# Reshaping a nanobody against a universal stress protein

The target is a universal stress protein from Actinomycetes. The site is a mostly helical surface with neighboring loops, where nonpolar side chains lie among charged and polar ones.

Target sequence: MDAQRTVLVGTDGSASSFTAVERAARLAADTRADLVIVCAYQPLSGPELVRAQEELGEEAYQVVGSAPAEESLRAARARAEAQGAAHVQLRAVEGDPVTVLVRVARECSADLLVVGNRGLRSLAGRLLGSVPADVARKAGVDVLIVHTT

Starting nanobody sequence: EVQLVESGGGLVQPGGSLRLSCAASGVTSRPYLTGWFRQAPGKGREFVATHWQIGEVSRTNYADSVKGRFTISRDNAGNSVYLQMNSLRAEDTAVYYCLFLFIDRGGGPTLNFYWGQGTQVTVSS

All structures here are computed rather than measured, and each outcome rests on a model's assessment of the predicted interface. Numbering runs sequentially along each chain, not by an antibody scheme. Every swap is in the binder, whose variable loops are CDR1, CDR2 and CDR3.

## Step 1: I54L and L111R

In the starting design, CDR2's I54 grazes target G13 and S72. CDR3's L111 rests against target L44 and A52, and its backbone hydrogen bonds to E48 and R51. What do leucine at 54 and arginine at 111 do?

They are expected to hurt, so the start remains the running best. The variant cannot be placed reliably, though a long, positive arginine may suit the nonpolar patch near target R51 poorly.

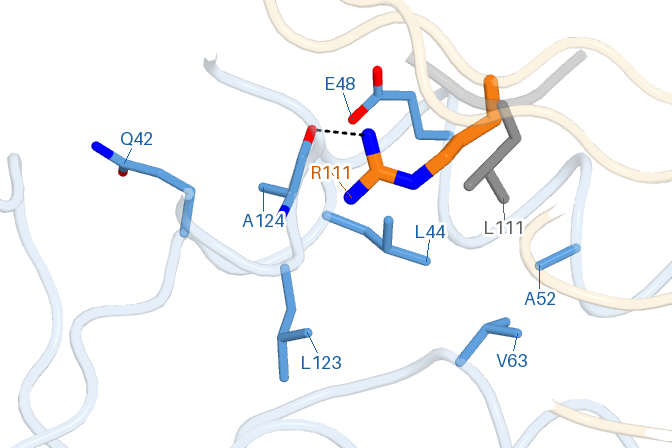
Binder swap L111R near target L44, E48 and A52, with the old side chain gray, the new one orange and target residues blue. Dashes in these pictures mark polar contacts in a single prediction; the text counts only contacts that most of the models share.

## Step 2: T50Y and L99P

T50 in CDR2 hydrogen bonds to target Q62, while L99 in CDR3 brushes target L56. How do tyrosine and proline fare in their places?

This pair is expected to hurt badly and is dropped. No dependable pose emerges. Tyrosine may be too large for threonine's spot, and proline may distort the base of CDR3.

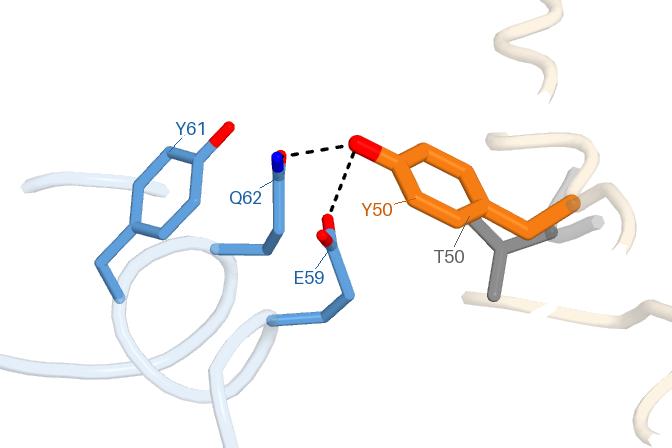
Binder swap T50Y beside target E59, Y61 and Q62.

## Step 3: Y32P, G55P, L101K and F113W

CDR1's Y32 touches target V63 and P68 and bonds to the Q62 backbone; CDR2's G55 has no steady partner. In CDR3, L101 grazes target V63, and F113 lies against target R51, E55 and L56. What if all four change?

The swaps are expected to hurt greatly and are discarded. Without a trustworthy pose the cause is open, but prolines could strain the loops, and lysine could bring a charge against nonpolar target V63.

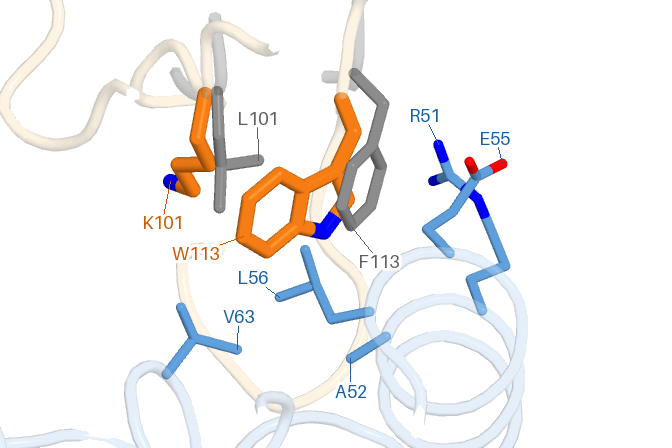
Binder swaps F113W and L101K, laid onto the earlier pose, near target R51, E55, L56 and V63.

## Step 4: W52L and L101M

CDR2's W52 leans on target E71, and CDR3's L101 only just reaches target V63. What follows from a smaller leucine at 52 and a flexible methionine at 101?

Together they are expected to help, giving a new running best. M101 settles against target V63, while L52 skims Q62 and V63. Binder V57 gains target E71 and framework N61 bonds to target E59 and Y61, although binder Y32 loses its hydrogen bond. Methionine's reach may improve the fit, or removing tryptophan may let its neighbors approach.

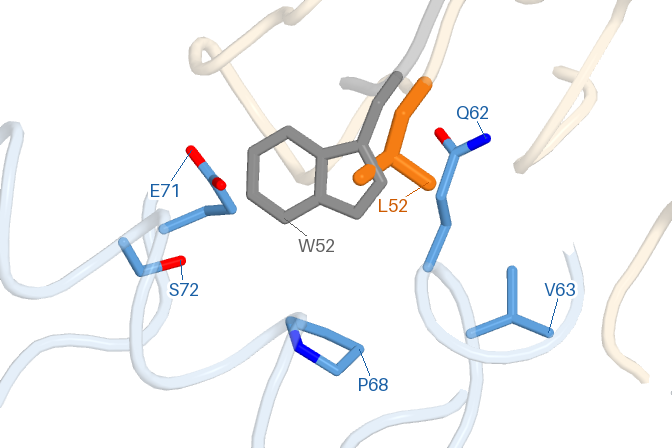
Binder swap W52L among target Q62, V63 and E71.

## Step 5: V57D, R59E, I103E and L111S

In CDR2, V57 contacts target F18, E71 and A75, and R59 forms a salt bridge with target E71. In CDR3, I103 brushes target L123 and L111 meets target L44 and A52. How does the site receive three acids and a serine?

The set is expected to hurt severely and is not kept. No reliable pose is found. Acids at 57 and 59 would plausibly repel target E71, while nonpolar contacts are also given up.

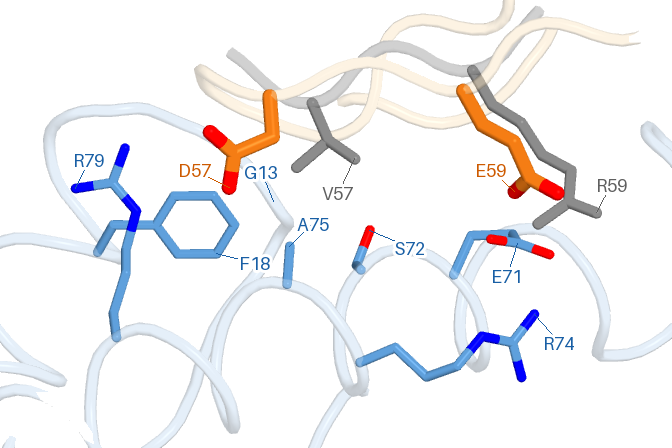
Binder swaps V57D and R59E near target F18, E71, R74 and A75.

## Step 6: E56V and R59K

CDR2's E56 touches target A15 and bonds backbone to backbone with G13. Binder R59 pairs with target E71 but sits near the target's positive R74. What comes of valine at 56 and lysine at 59?

These swaps are expected to help, and both join the running best. V56 keeps the old contacts and adds target F18. K59 still touches target E71 near R74, here without a salt bridge. Covering the aromatic ring with valine is a likely benefit, though neither swap is tested alone.

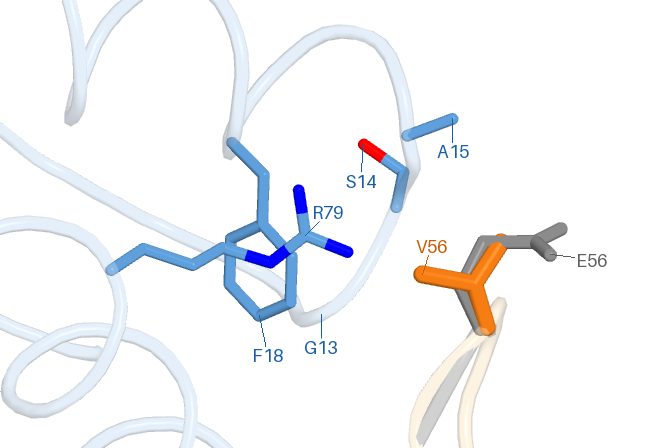
Binder swap E56V beside target G13, A15 and F18.

## Step 7: Y32I and L111A

Y32 in CDR1 now rests on target V63. L111 in CDR3 touches target L44, with backbone bonds to E48 and R51. What happens when both side chains shrink?

The change is expected to help and is carried forward. I32 meets target P68, and A111 retains the backbone bond to target E48. Binder L52 and L99 gain contact with target E71 and L56 respectively, while framework R45 loses its bond to target E55. Less bulk may let the binder settle more closely elsewhere.

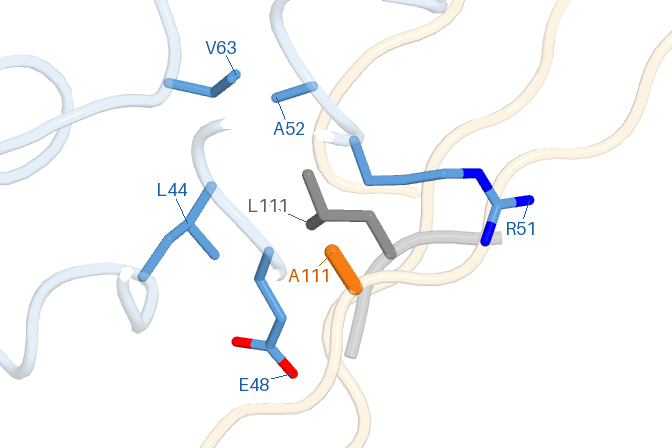
Binder swap L111A near target L44, E48 and R51.

## Step 8: T50V and F113Y

CDR2's T50 hydrogen bonds to target Q62, and CDR3's F113 covers target R51, A52, E55 and L56. What is the effect of removing a hydroxyl at 50 and adding one at 113?

It is expected to hurt, leaving the running best unchanged. Y113 covers the same residues, but V50 merely grazes target E59 and Q62. Valine mimics threonine's shape without its hydrogen bond, making that loss the likelier cause.

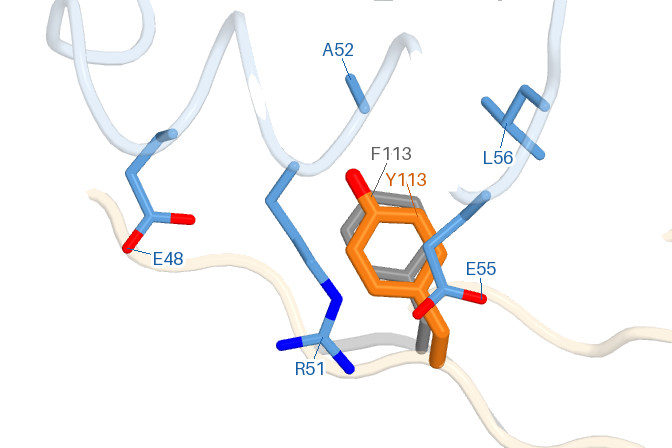
Binder swap F113Y against target R51, A52, E55 and L56.

## Step 9: I32V and L99K

CDR1's I32 sits against target P68, and CDR3's L99 against target L56. How do a shorter valine and a charged lysine compare?

They are expected to hurt a great deal and are set aside. K99 forms a salt bridge with target E55 but leaves L56, and V32 has no lasting contact. The charge pair apparently cannot repay the lost nonpolar packing.

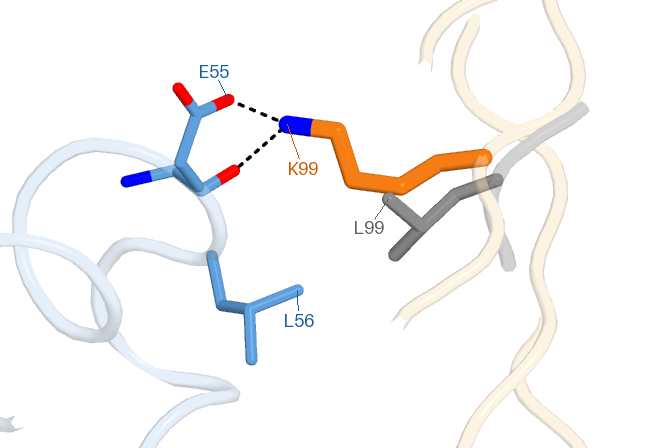
Binder swap L99K beside target E55 and L56.

## Step 10: I32K and L33A

Within CDR1, I32 touches target P68, and L33 spans target L56 and V63. What do lysine and alanine do here?

The pair is expected to hurt sharply, so the running best stands. The pose is uncertain, but both swaps probably weaken the greasy cover over these nonpolar target residues.

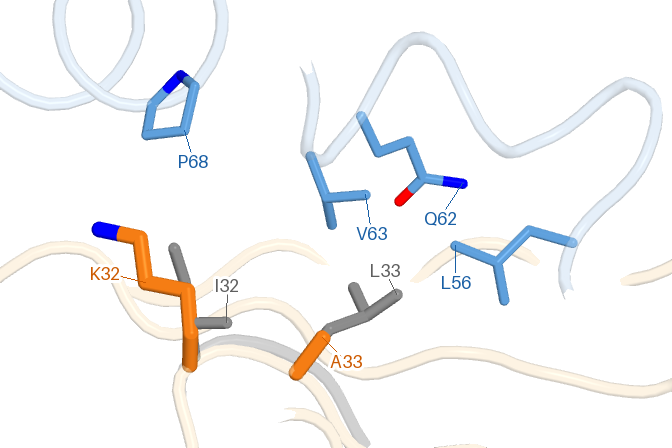
Binder swaps L33A and I32K near target L56, V63 and P68.

## Step 11: I32L, I54D, K59R and M101L

CDR1's I32 and CDR2's I54 both contact target P68. CDR2's K59 now has a salt bridge with target E71, and CDR3's M101 meets target V63. How do three conservative swaps and an aspartate fare?

Collectively they are expected to hurt heavily, and none is kept. There is no credible pose to explain why. Aspartate beside nonpolar target P68 is a suspect, but 59 and 101 also revert to their starting residues.

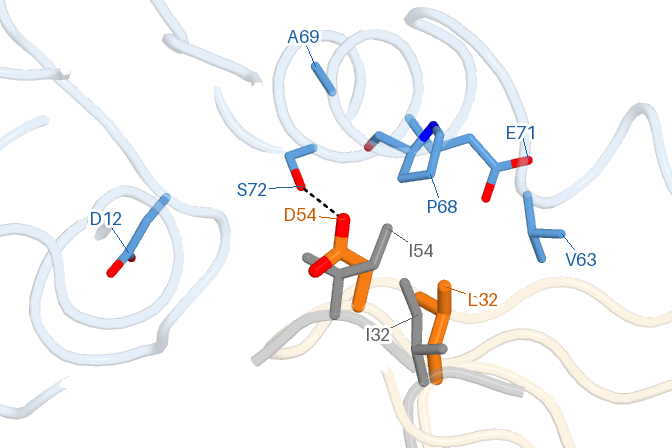
Binder swaps I54D and I32L near target D12, V63, P68 and E71.

## Step 12: T50L, V57I, P109L and F113D

In CDR2, T50 bonds to target Q62, and V57 touches target G13, F18, E71 and A75. In CDR3, P109 skims target Q42, P43 and E48, and F113 covers target R51, A52, E55 and L56. What results from replacing them all?

This step is expected to hurt greatly and is dropped. The binder adopts another pose, with L50 at target L123, I57 at target V141, L109 near target P97 and D113 at target G119 and L120. Losing both the hydroxyl at 50 and the ring at 113 may undermine the original arrangement.

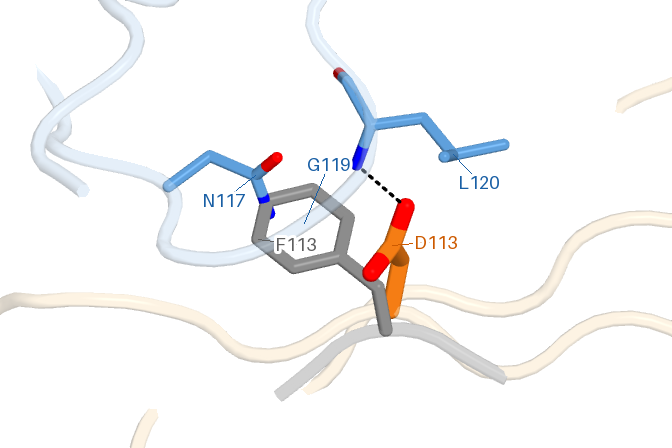
Binder swap F113D, with the old binder laid onto the new pose, near target N117, G119 and L120.

## Step 13: L33F and P109A

CDR1's L33 contacts target L56 and V63, while CDR3's P109 lightly meets target Q42, P43 and E48. What do a ring at 33 and alanine at 109 bring?

The swaps are expected to make little difference and are not adopted. F33 adds target Q62, A109 grazes only target E48, and binder K59 loses its salt bridge. Gains and losses may cancel.

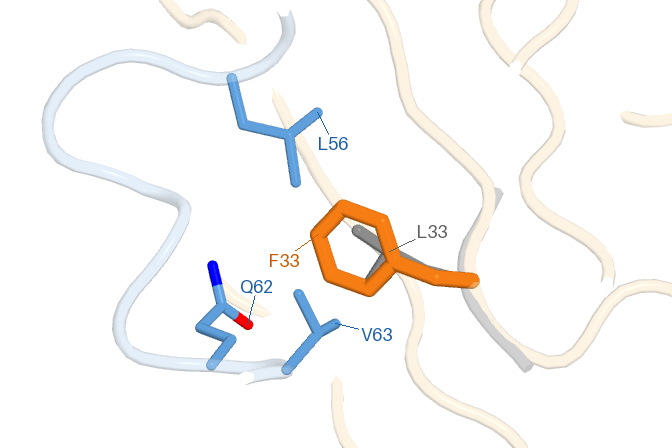
Binder swap L33F beside target L56, Q62 and V63.

## Step 14: V57I and K59Y

CDR2's V57 nestles among target G13, F18, E71 and A75, and its neighbor K59 pairs with target E71. How do isoleucine and tyrosine serve?

They are expected to hurt badly, and the running best holds. I57 touches target F18, S72 and A75, while Y59 finds no steady partner. Losing the positive charge by target E71 is a plausible cause, though extra bulk at 57 may also shift the loop.

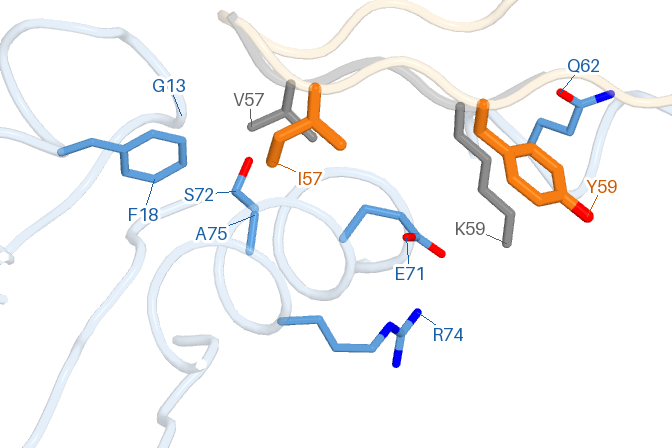
Binder swaps V57I and K59Y near target F18, E71, S72 and A75.

## Step 15: L33I and I54L

CDR1's L33 lies on target L56 and V63, and CDR2's I54 on target P68. What happens when only side-chain branching changes?

The exchange is expected to hurt and is discarded. I33 trades target L56 for Q62. L54 adds target E71, but binder L52 and K59 lose their packing there. Shape seems to matter as well as greasiness.

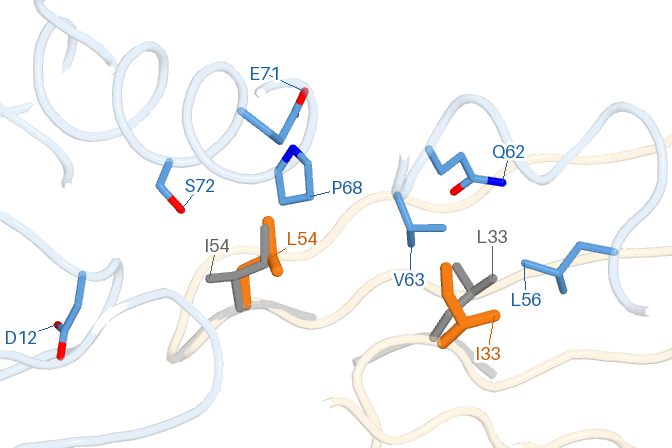
Binder swaps I54L and L33I among target L56, Q62, V63, P68 and E71.

## Step 16: R30N, R105G, G108R and F113Y

CDR1's R30 and CDR3's R105 and G108 make no regular target contact, whereas F113 covers target R51, A52, E55 and L56. What does this combination do?

It is expected to help and becomes the running best. N30, G105 and R108 still lack steady partners, and Y113 keeps the ring's contacts. Binder T110 gains target E48, and A111 regains its backbone bond to target R51. The swapped residues' contacts do not explain the gain, though CDR3 may sit differently. Tyrosine's presence here adds to the suspicion on T50V in step 8.

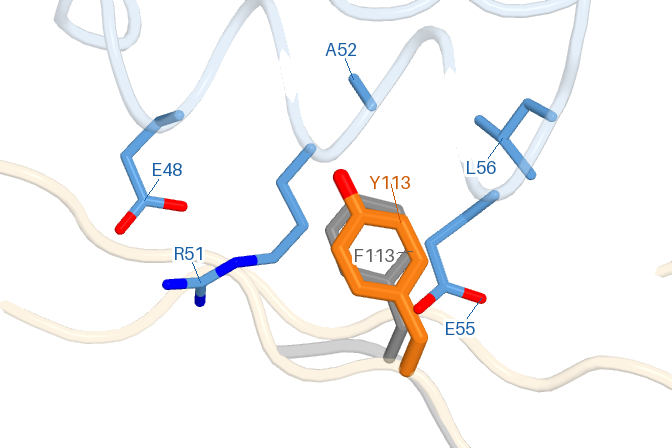
Binder swap F113Y near target E48, R51, A52, E55 and L56.

## The resulting design

The overall best comes from step 16 and carries R30N, Y32I, W52L, E56V, R59K, L101M, R105G, G108R, L111A and F113Y. Its interface is confidently modelled and predicted to be far better than the starting one.

Final sequence: EVQLVESGGGLVQPGGSLRLSCAASGVTSNPILTGWFRQAPGKGREFVATHLQIGVVSKTNYADSVKGRFTISRDNAGNSVYLQMNSLRAEDTAVYYCLFMFIDGGGRPTANYYWGQGTQVTVSS

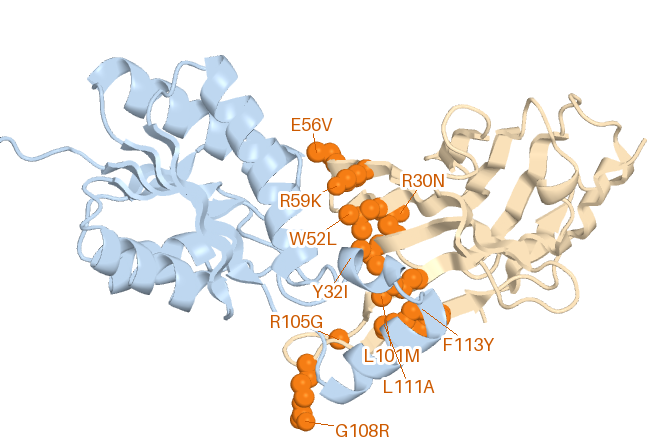
The whole final complex, with the target pale blue, the binder pale orange and side chains that differ from the start as orange spheres.

## What this target wants

The predictions favor well-fitted nonpolar side chains: binder I32 and I54 on target P68, binder L33, F37, L99 and M101 over target L56 and V63, and binder V56 and V57 around target F18. They also favor phenylalanine or tyrosine at 113, along the target helix from R51 to L56. Alanine appears sufficient at 111, where the backbone bonds to target E48 and R51, and leucine at 52, beside target E71.

The favored polar partners are binder T50 and N61 for target Q62, framework W115 for target E55, and a positive side chain at 59 for target E71.

Because swaps come in groups, blame on any one is an inference. Still, the predictions argue against replacing T50, adding acids at 54, 57 or 59, putting charges at 32, 99, 101, 111 or 113, and introducing prolines at 32, 55 or 99.